Target, a nucleotidyltransferase from Magnetobacterium: MKDIDRIKQILNESQKELKERFGVTGIGIIGSFARGEQTPESDLDVLVSMDISVSLLEWAGAVNYLSTLLGIKVDVVPVQDIRPELKQTIMQEVIPL

Starting antibody Fv: VH: QVQLVQSGAEVKKPGESVKVSCKASGYGSTRYAIHWVRQAPGQGLEWMGWIIIANGNTQYNEKFKGRVTITADKSTSTAYMELSSLRSEDTAVYYCARLSVFDGYWGQGTTVTVSS VL: DIQMTQSPSSLSASVGDRVTITCKASQNVYSFLAWYQQKPGKAPKLLISSATNLQSGVPSRFSGSGSGTDFTLTISSLQPEDFATYFCQQLGPNSVTFGQGTKVEIK

This is the structural model for those sequences.
Amino acid sequence: MKDIDRIKQILNESQKELKERFGVTGIGIIGSFARGEQTPESDLDVLVSMDISVSLLEWAGAVNYLSTLLGIKVDVVPVQDIRPELKQTIMQEVIPL
Amino acid sequence: QVQLVQSGAEVKKPGESVKVSCKASGYGSTRYAIHWVRQAPGQGLEWMGWIIIANGNTQYNEKFKGRVTITADKSTSTAYMELSSLRSEDTAVYYCARLSVFDGYWGQGTTVTVSS
Amino acid sequence: DIQMTQSPSSLSASVGDRVTITCKASQNVYSFLAWYQQKPGKAPKLLISSATNLQSGVPSRFSGSGSGTDFTLTISSLQPEDFATYFCQQLGPNSVTFGQGTKVEIK
Repeated sequence: MKDIDRIKQILNESQKELKERFGVTGIGIIGSFARGEQTPESDLDVLVSMDISVSLLEWAGAVNYLSTLLGIKVDVVPVQDIRPELKQTIMQEVIPL
Repeated sequence: QVQLVQSGAEVKKPGESVKVSCKASGYGSTRYAIHWVRQAPGQGLEWMGWIIIANGNTQYNEKFKGRVTITADKSTSTAYMELSSLRSEDTAVYYCARLSVFDGYWGQGTTVTVSS
Repeated sequence: DIQMTQSPSSLSASVGDRVTITCKASQNVYSFLAWYQQKPGKAPKLLISSATNLQSGVPSRFSGSGSGTDFTLTISSLQPEDFATYFCQQLGPNSVTFGQGTKVEIK
């Protein structure tokens, strides 16, 4: 199992490519990996902010890129998709990059 | 520990198809991408694509799109690579592998020989 | 697609020599590069991940350096068991690509 610090390093390093190729303007780790509760069956959940003009193809490309780098299934959650009543809780747990 | 065990060698004629299996076991065996990579005799390694067994998601090398089909059986934790319309140039060792910026685990390889 | 160009394609060296193999990427691959060793009839074995991370069980005479487009694998003191072909590998947004390989022969 990859430790969170190594995942953070890879995500930080990929940010330029994510912005230039896929329109990702911010990224953070959320969910079980952020809470230290991950299991072998856990997906990596990543919170993103993206340029409003980002296409479905660009979004899918970002998911595939991160999955290729990290080798596991990566779920990308746009910030605008967070329900308002949960936003404070999620932002308190997020590991920003 | 991560282990990838592949099906045995195949001898095929031009125009036929071959399907190679890769049984994955160990940590995260269905959640990590299984890559297919081939190596023709005396040549380098050539990436064909990947699948995540758990959900069937794939990415293909565009060079092979249309001739290669990568599938999985979640219940047996097995990935498959099928290459159609075989030519002599497809003679190679076919590997499955778990690749990432952290790791590289490889199956033992499956020799596919295409001859008339 | 990103092309990985290795040099040299082959070399001969004596036991104890310092061996340097280079890999050049056609585009920035950051540190997302690995080095593999492959012996005849065997699957590749990971030596170095993320350009510089030596894998467990790999002798400390192996090291990796570089980032961006220029990468180097160094064997500080060549041993008889190091006869093999060495490959670099990158992980990119659209593909995984390998260098064409460097065959190391021991005199």

The site spans helical target residues from R6 to F22 and from N64 to L70, plus loops at M1–K2, P40–D43 and G71–K73. Binder residues are marked HC (heavy chain) or LC (light chain) and numbered sequentially along each chain; unmarked residues are the target's. All structures and the effects of all swaps are computed, not measured.

HC V101 rests against I10 and L69, and its backbone hydrogen-bonds to that of L69. Relative to the starting design, is the HC V101A variant predicted to bind more tightly or more loosely? Far more loosely. No reliable binding pose emerges, probably because alanine is too small to cover this hydrophobic patch. The starting design remains the running best.

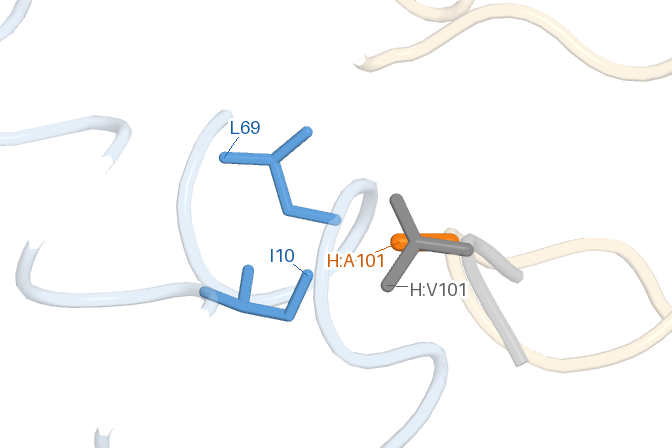
HC V101A beside I10 and L69, with the old side chain gray, the new one orange and target residues blue. The close-ups each come from a single predicted structure, whose polar contacts are dashed; the text counts only contacts that most of the models share.

LC N53 only grazes R6. How does LC N53Y alter the modelled interaction? It leaves it about the same. Tyrosine lies against R6 and hydrogen-bonds to Q9, while HC R31 comes close to the similarly charged K73. The added contacts bring no evident net benefit, and the swap is dropped.

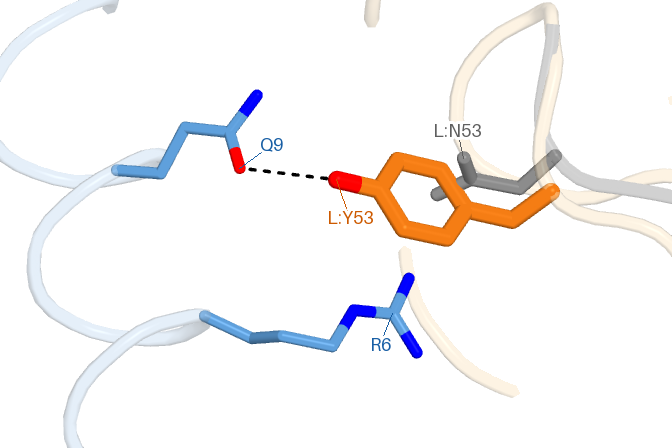
LC N53Y with R6 and Q9.

LC Y30 touches E13, K16 and E17, hydrogen-bonding to E17. Is LC Y30R expected to gain affinity? No, predicted affinity falls. Arginine keeps contact with E13 and forms a salt bridge with E17, but loses K16. The ring's fit along the helix seems worth more than the charge pair, so tyrosine stays.

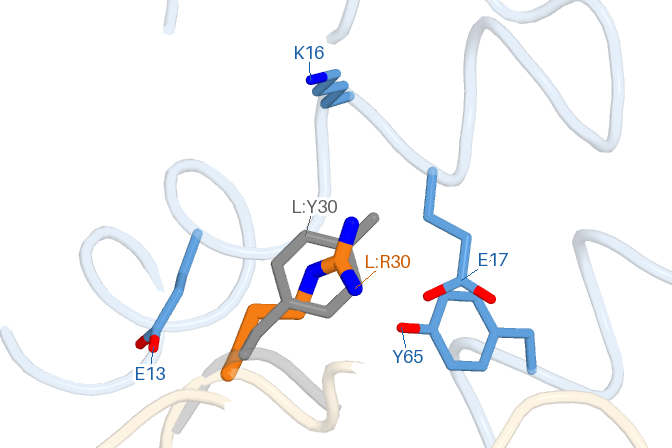
LC Y30R with E13, K16 and E17.

HC F102 nestles among K2, R6, I7, I10 and L70. If HC F102I is introduced, is binding predicted to drop? Yes, sharply. The complex cannot be modelled with confidence, perhaps because a shorter, branched side chain cannot span the surface that the ring covers. Phenylalanine stays.

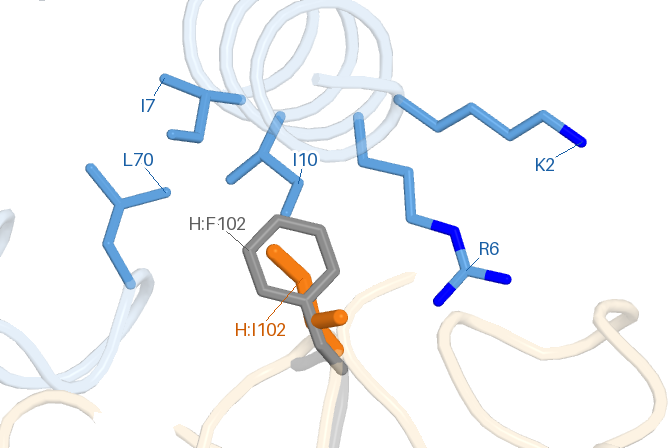
HC F102I among K2, R6, I7, I10 and L70.

LC G92 lightly brushes Y65 and T68. Compared with the running best, is LC G92S a tighter or a looser binder in the prediction? Much looser, with no dependable pose, and it is discarded. The loop may lack room for a side chain here, or need a backbone shape that favors glycine.

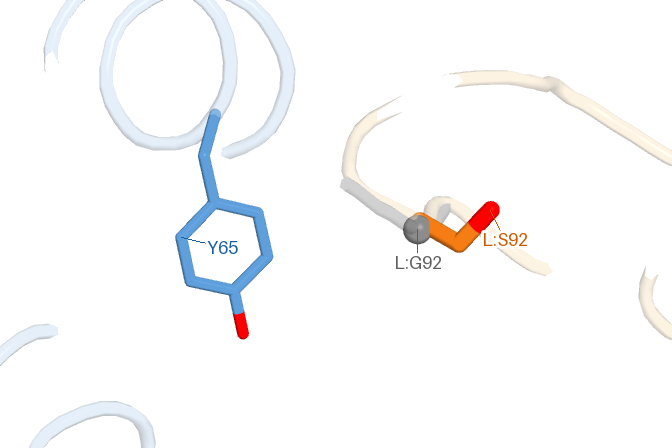
LC G92S near Y65.

LC S31 hydrogen-bonds to E13 through both backbone and side chain. What does LC S31K do to the predicted interaction? It greatly diminishes it, leaving no trustworthy pose. Although lysine complements glutamate in charge, it is probably too long to reproduce serine's close hydrogen bonding. Serine is retained.

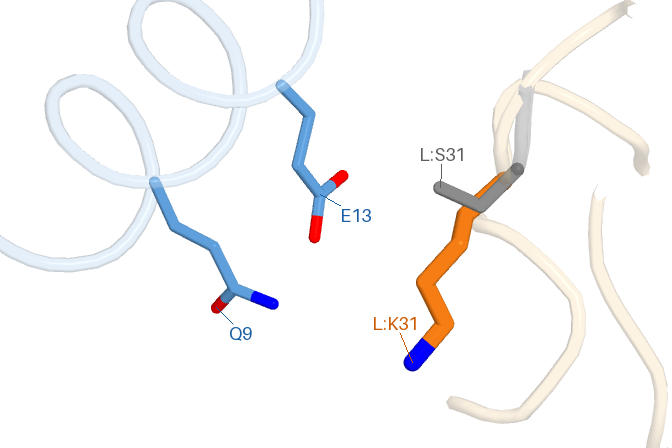
LC S31K with Q9 and E13.

HC S100 sits against L70. Does HC S100W raise computed affinity? No, it reduces it severely, and the swap is rejected. The antibody has no well-defined placement, which suggests that tryptophan is too bulky for this part of the HC CDR3 loop.

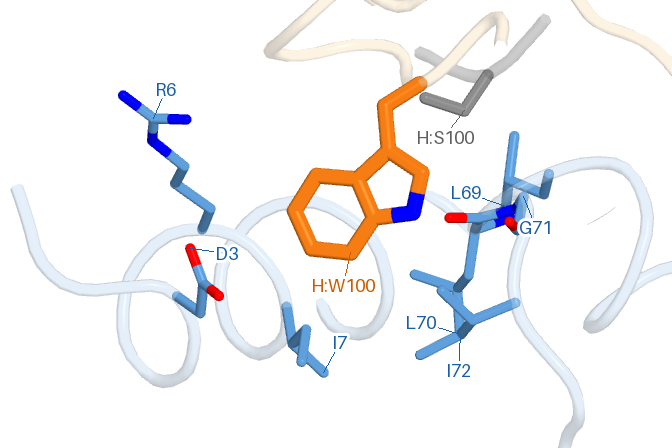
HC S100W with nearby residues including R6, I7, L70 and G71.

LC F32 lies across I10, E13, S14 and L69. With LC F32L in place, is binding expected to fall? Yes, steeply. No convincing pose is found. Leucine is also hydrophobic, but bridging these helices may take a broad, flat ring. The starting design is still the running best.

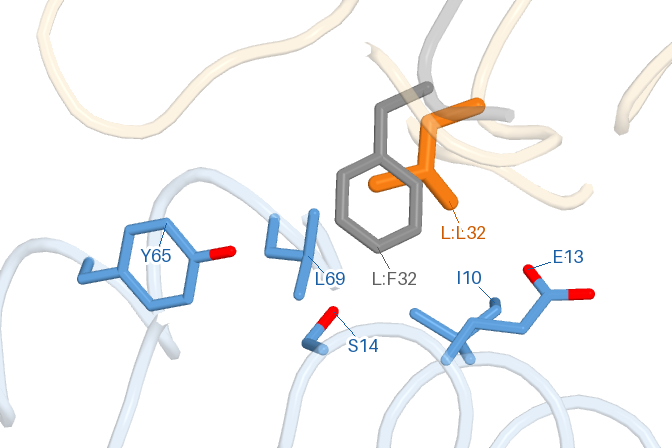
LC F32L with I10, E13, S14 and L69.

HC S100D replaces the serine that touches L70. Is this variant predicted to be tighter or looser than the running best? Tighter. Aspartate contacts K2, L70 and G71 and forms a salt bridge with K2, although HC F102 loses touch with L70. A compact acid plausibly fits where tryptophan does not, while complementing the nearby lysine. HC S100D is carried forward.

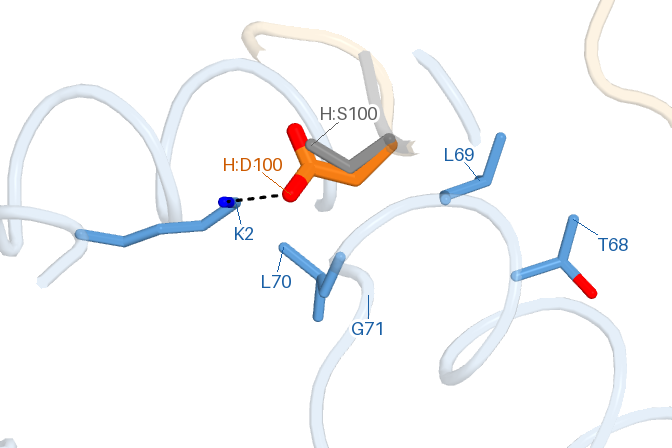
HC S100D with K2, L70 and G71.

LC L91 leans on T68. How does LC L91H change the computed interaction? It weakens it greatly, and no reliable pose remains. A rigid, polar ring may be a poor substitute for leucine's nonpolar contact, so leucine stays.

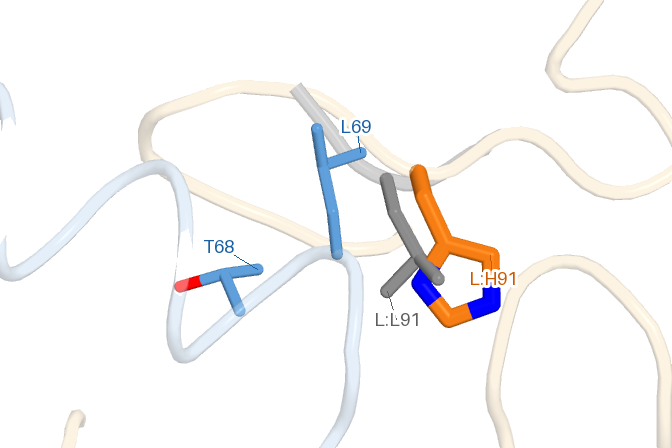
LC L91H beside T68 and L69.

In the running best, HC F102 touches R6 and I10. Is HC F102W a gain-of-affinity swap? No, predicted affinity is essentially unchanged. Tryptophan also reaches K2, I7 and L70, and HC Y32 meets K2. Together with the isoleucine result, this suggests that an aromatic ring matters here but extra size adds little. The swap is not kept.

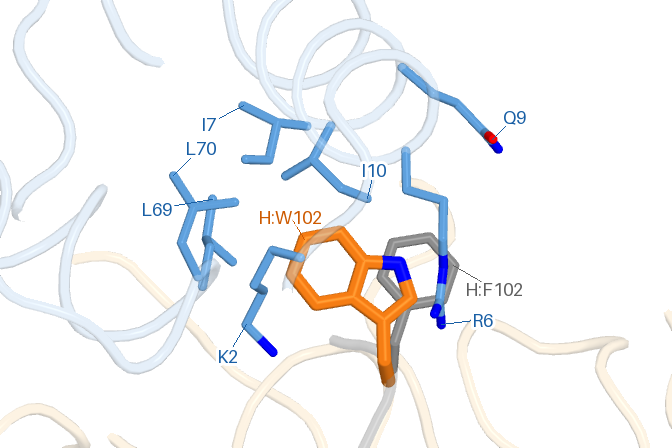
HC F102W among K2, R6, I7, I10 and L70.

HC S29 makes no lasting contact with the target. Assuming HC S29G is made, is binding predicted to drop? No, it stays roughly level. Glycine makes no lasting contact either. HC R31 loses its salt bridge with E41, hinting that this pairing contributes little. The running best is unchanged.

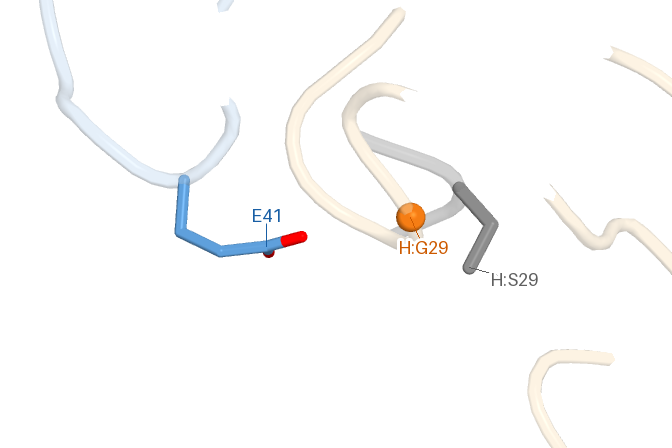
HC S29G with E41.

HC V101I alters the valine that contacts I10 and L69 and bonds to the L69 backbone. Is the modelled binding tighter or looser? Far looser, without a credible pose. Since both alanine and isoleucine fare badly, the spot appears to demand valine's particular size and shape. Valine stays.

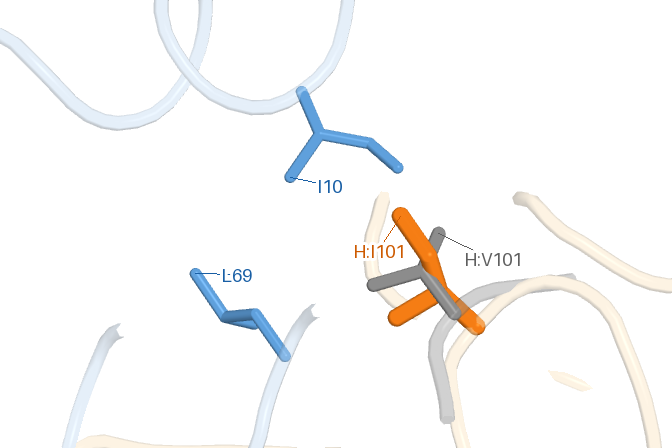
HC V101I beside I10 and L69.

HC N55 rests against K73. How does HC N55D affect the predicted interaction? It enhances it. Aspartate keeps that contact and adds a salt bridge with K73, while HC N57 gains a hydrogen bond to N64. The likely advantage is a complementary charge with almost no change in shape. HC N55D joins the running best.

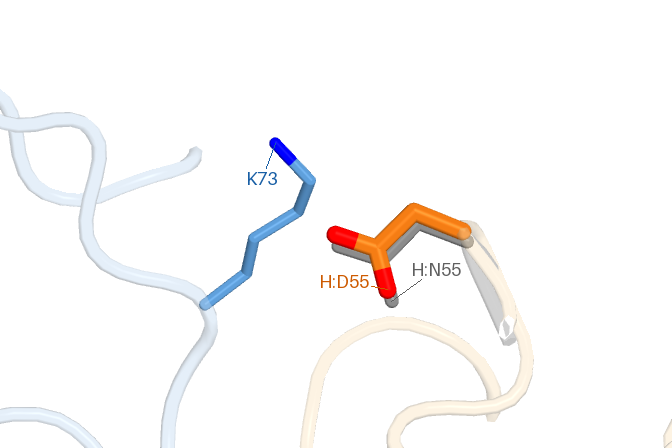
HC N55D with K73.

HC R31 touches E41, hydrogen-bonds to its backbone, forms a salt bridge with D43 and pairs backbone to backbone with K73. Is HC R31N predicted to gain affinity? Yes, computed affinity improves. Asparagine gives up the salt bridge but hydrogen-bonds to the backbones of P40, E41 and S42, keeping the other contacts. A short amide seems to suit this loop, and removing a positive charge near K73 may also help. The swap is kept.

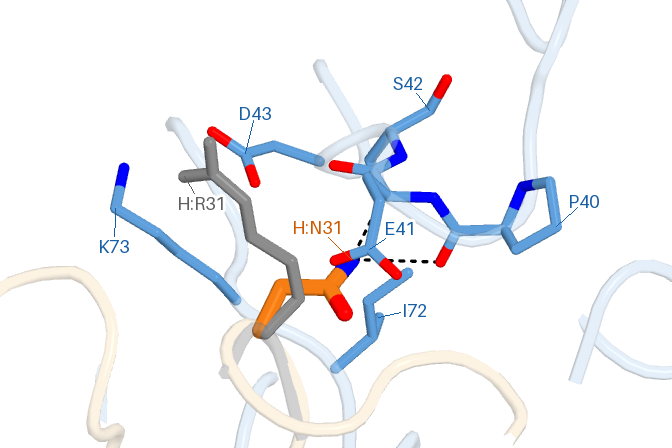
HC R31N with P40, E41, S42, D43 and K73.

The best design overall is HC R31N + HC N55D + HC S100D, with a confidently modelled interface and far better predicted binding than the start: VH: QVQLVQSGAEVKKPGESVKVSCKASGYGSTNYAIHWVRQAPGQGLEWMGWIIIADGNTQYNEKFKGRVTITADKSTSTAYMELSSLRSEDTAVYYCARLDVFDGYWGQGTTVTVSS VL: DIQMTQSPSSLSASVGDRVTITCKASQNVYSFLAWYQQKPGKAPKLLISSATNLQSGVPSRFSGSGSGTDFTLTISSLQPEDFATYFCQQLGPNSVTFGQGTKVEIK

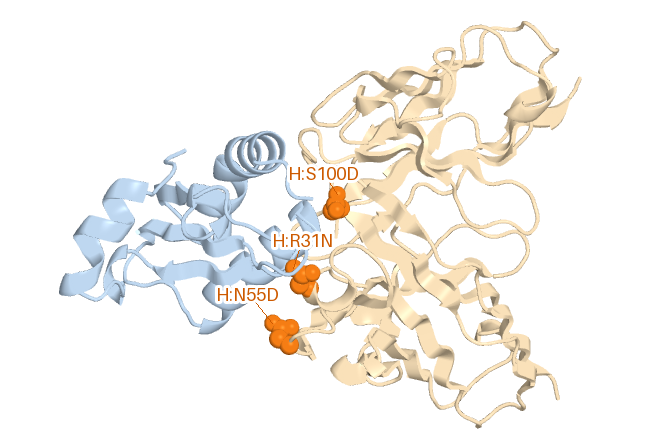
The final complex, with the target pale blue, the binder pale orange and the side chains changed by HC R31N + HC N55D + HC S100D as orange spheres.

The predictions favor a closely fitted hydrophobic center over I10, T68 and L69: valine at HC 101, an aromatic ring at HC 102, phenylalanine at LC 32 and leucine at LC 91, with glycine beside it at LC 92. Along E13 and E17, they favor hydrogen bonds from LC S31 and LC Y30. HC Y32, HC A33, HC W50 and LC P93 also line the interface, though no swap tests them.

Around that center, the predicted gains come from short polar side chains: asparagine at HC 31 for the P40–S42 backbone, aspartate at HC 55 for K73, and aspartate at HC 100 against L70 and G71. The latter's salt bridge with K2 is absent from the final model, so its benefit may not rest on that pairing. The predictions argue against resizing HC V101, replacing the central rings with branched side chains, crowding HC 100 or LC 92, putting histidine at LC 91, and placing long positive side chains at LC 30 or LC 31 merely because glutamates are near.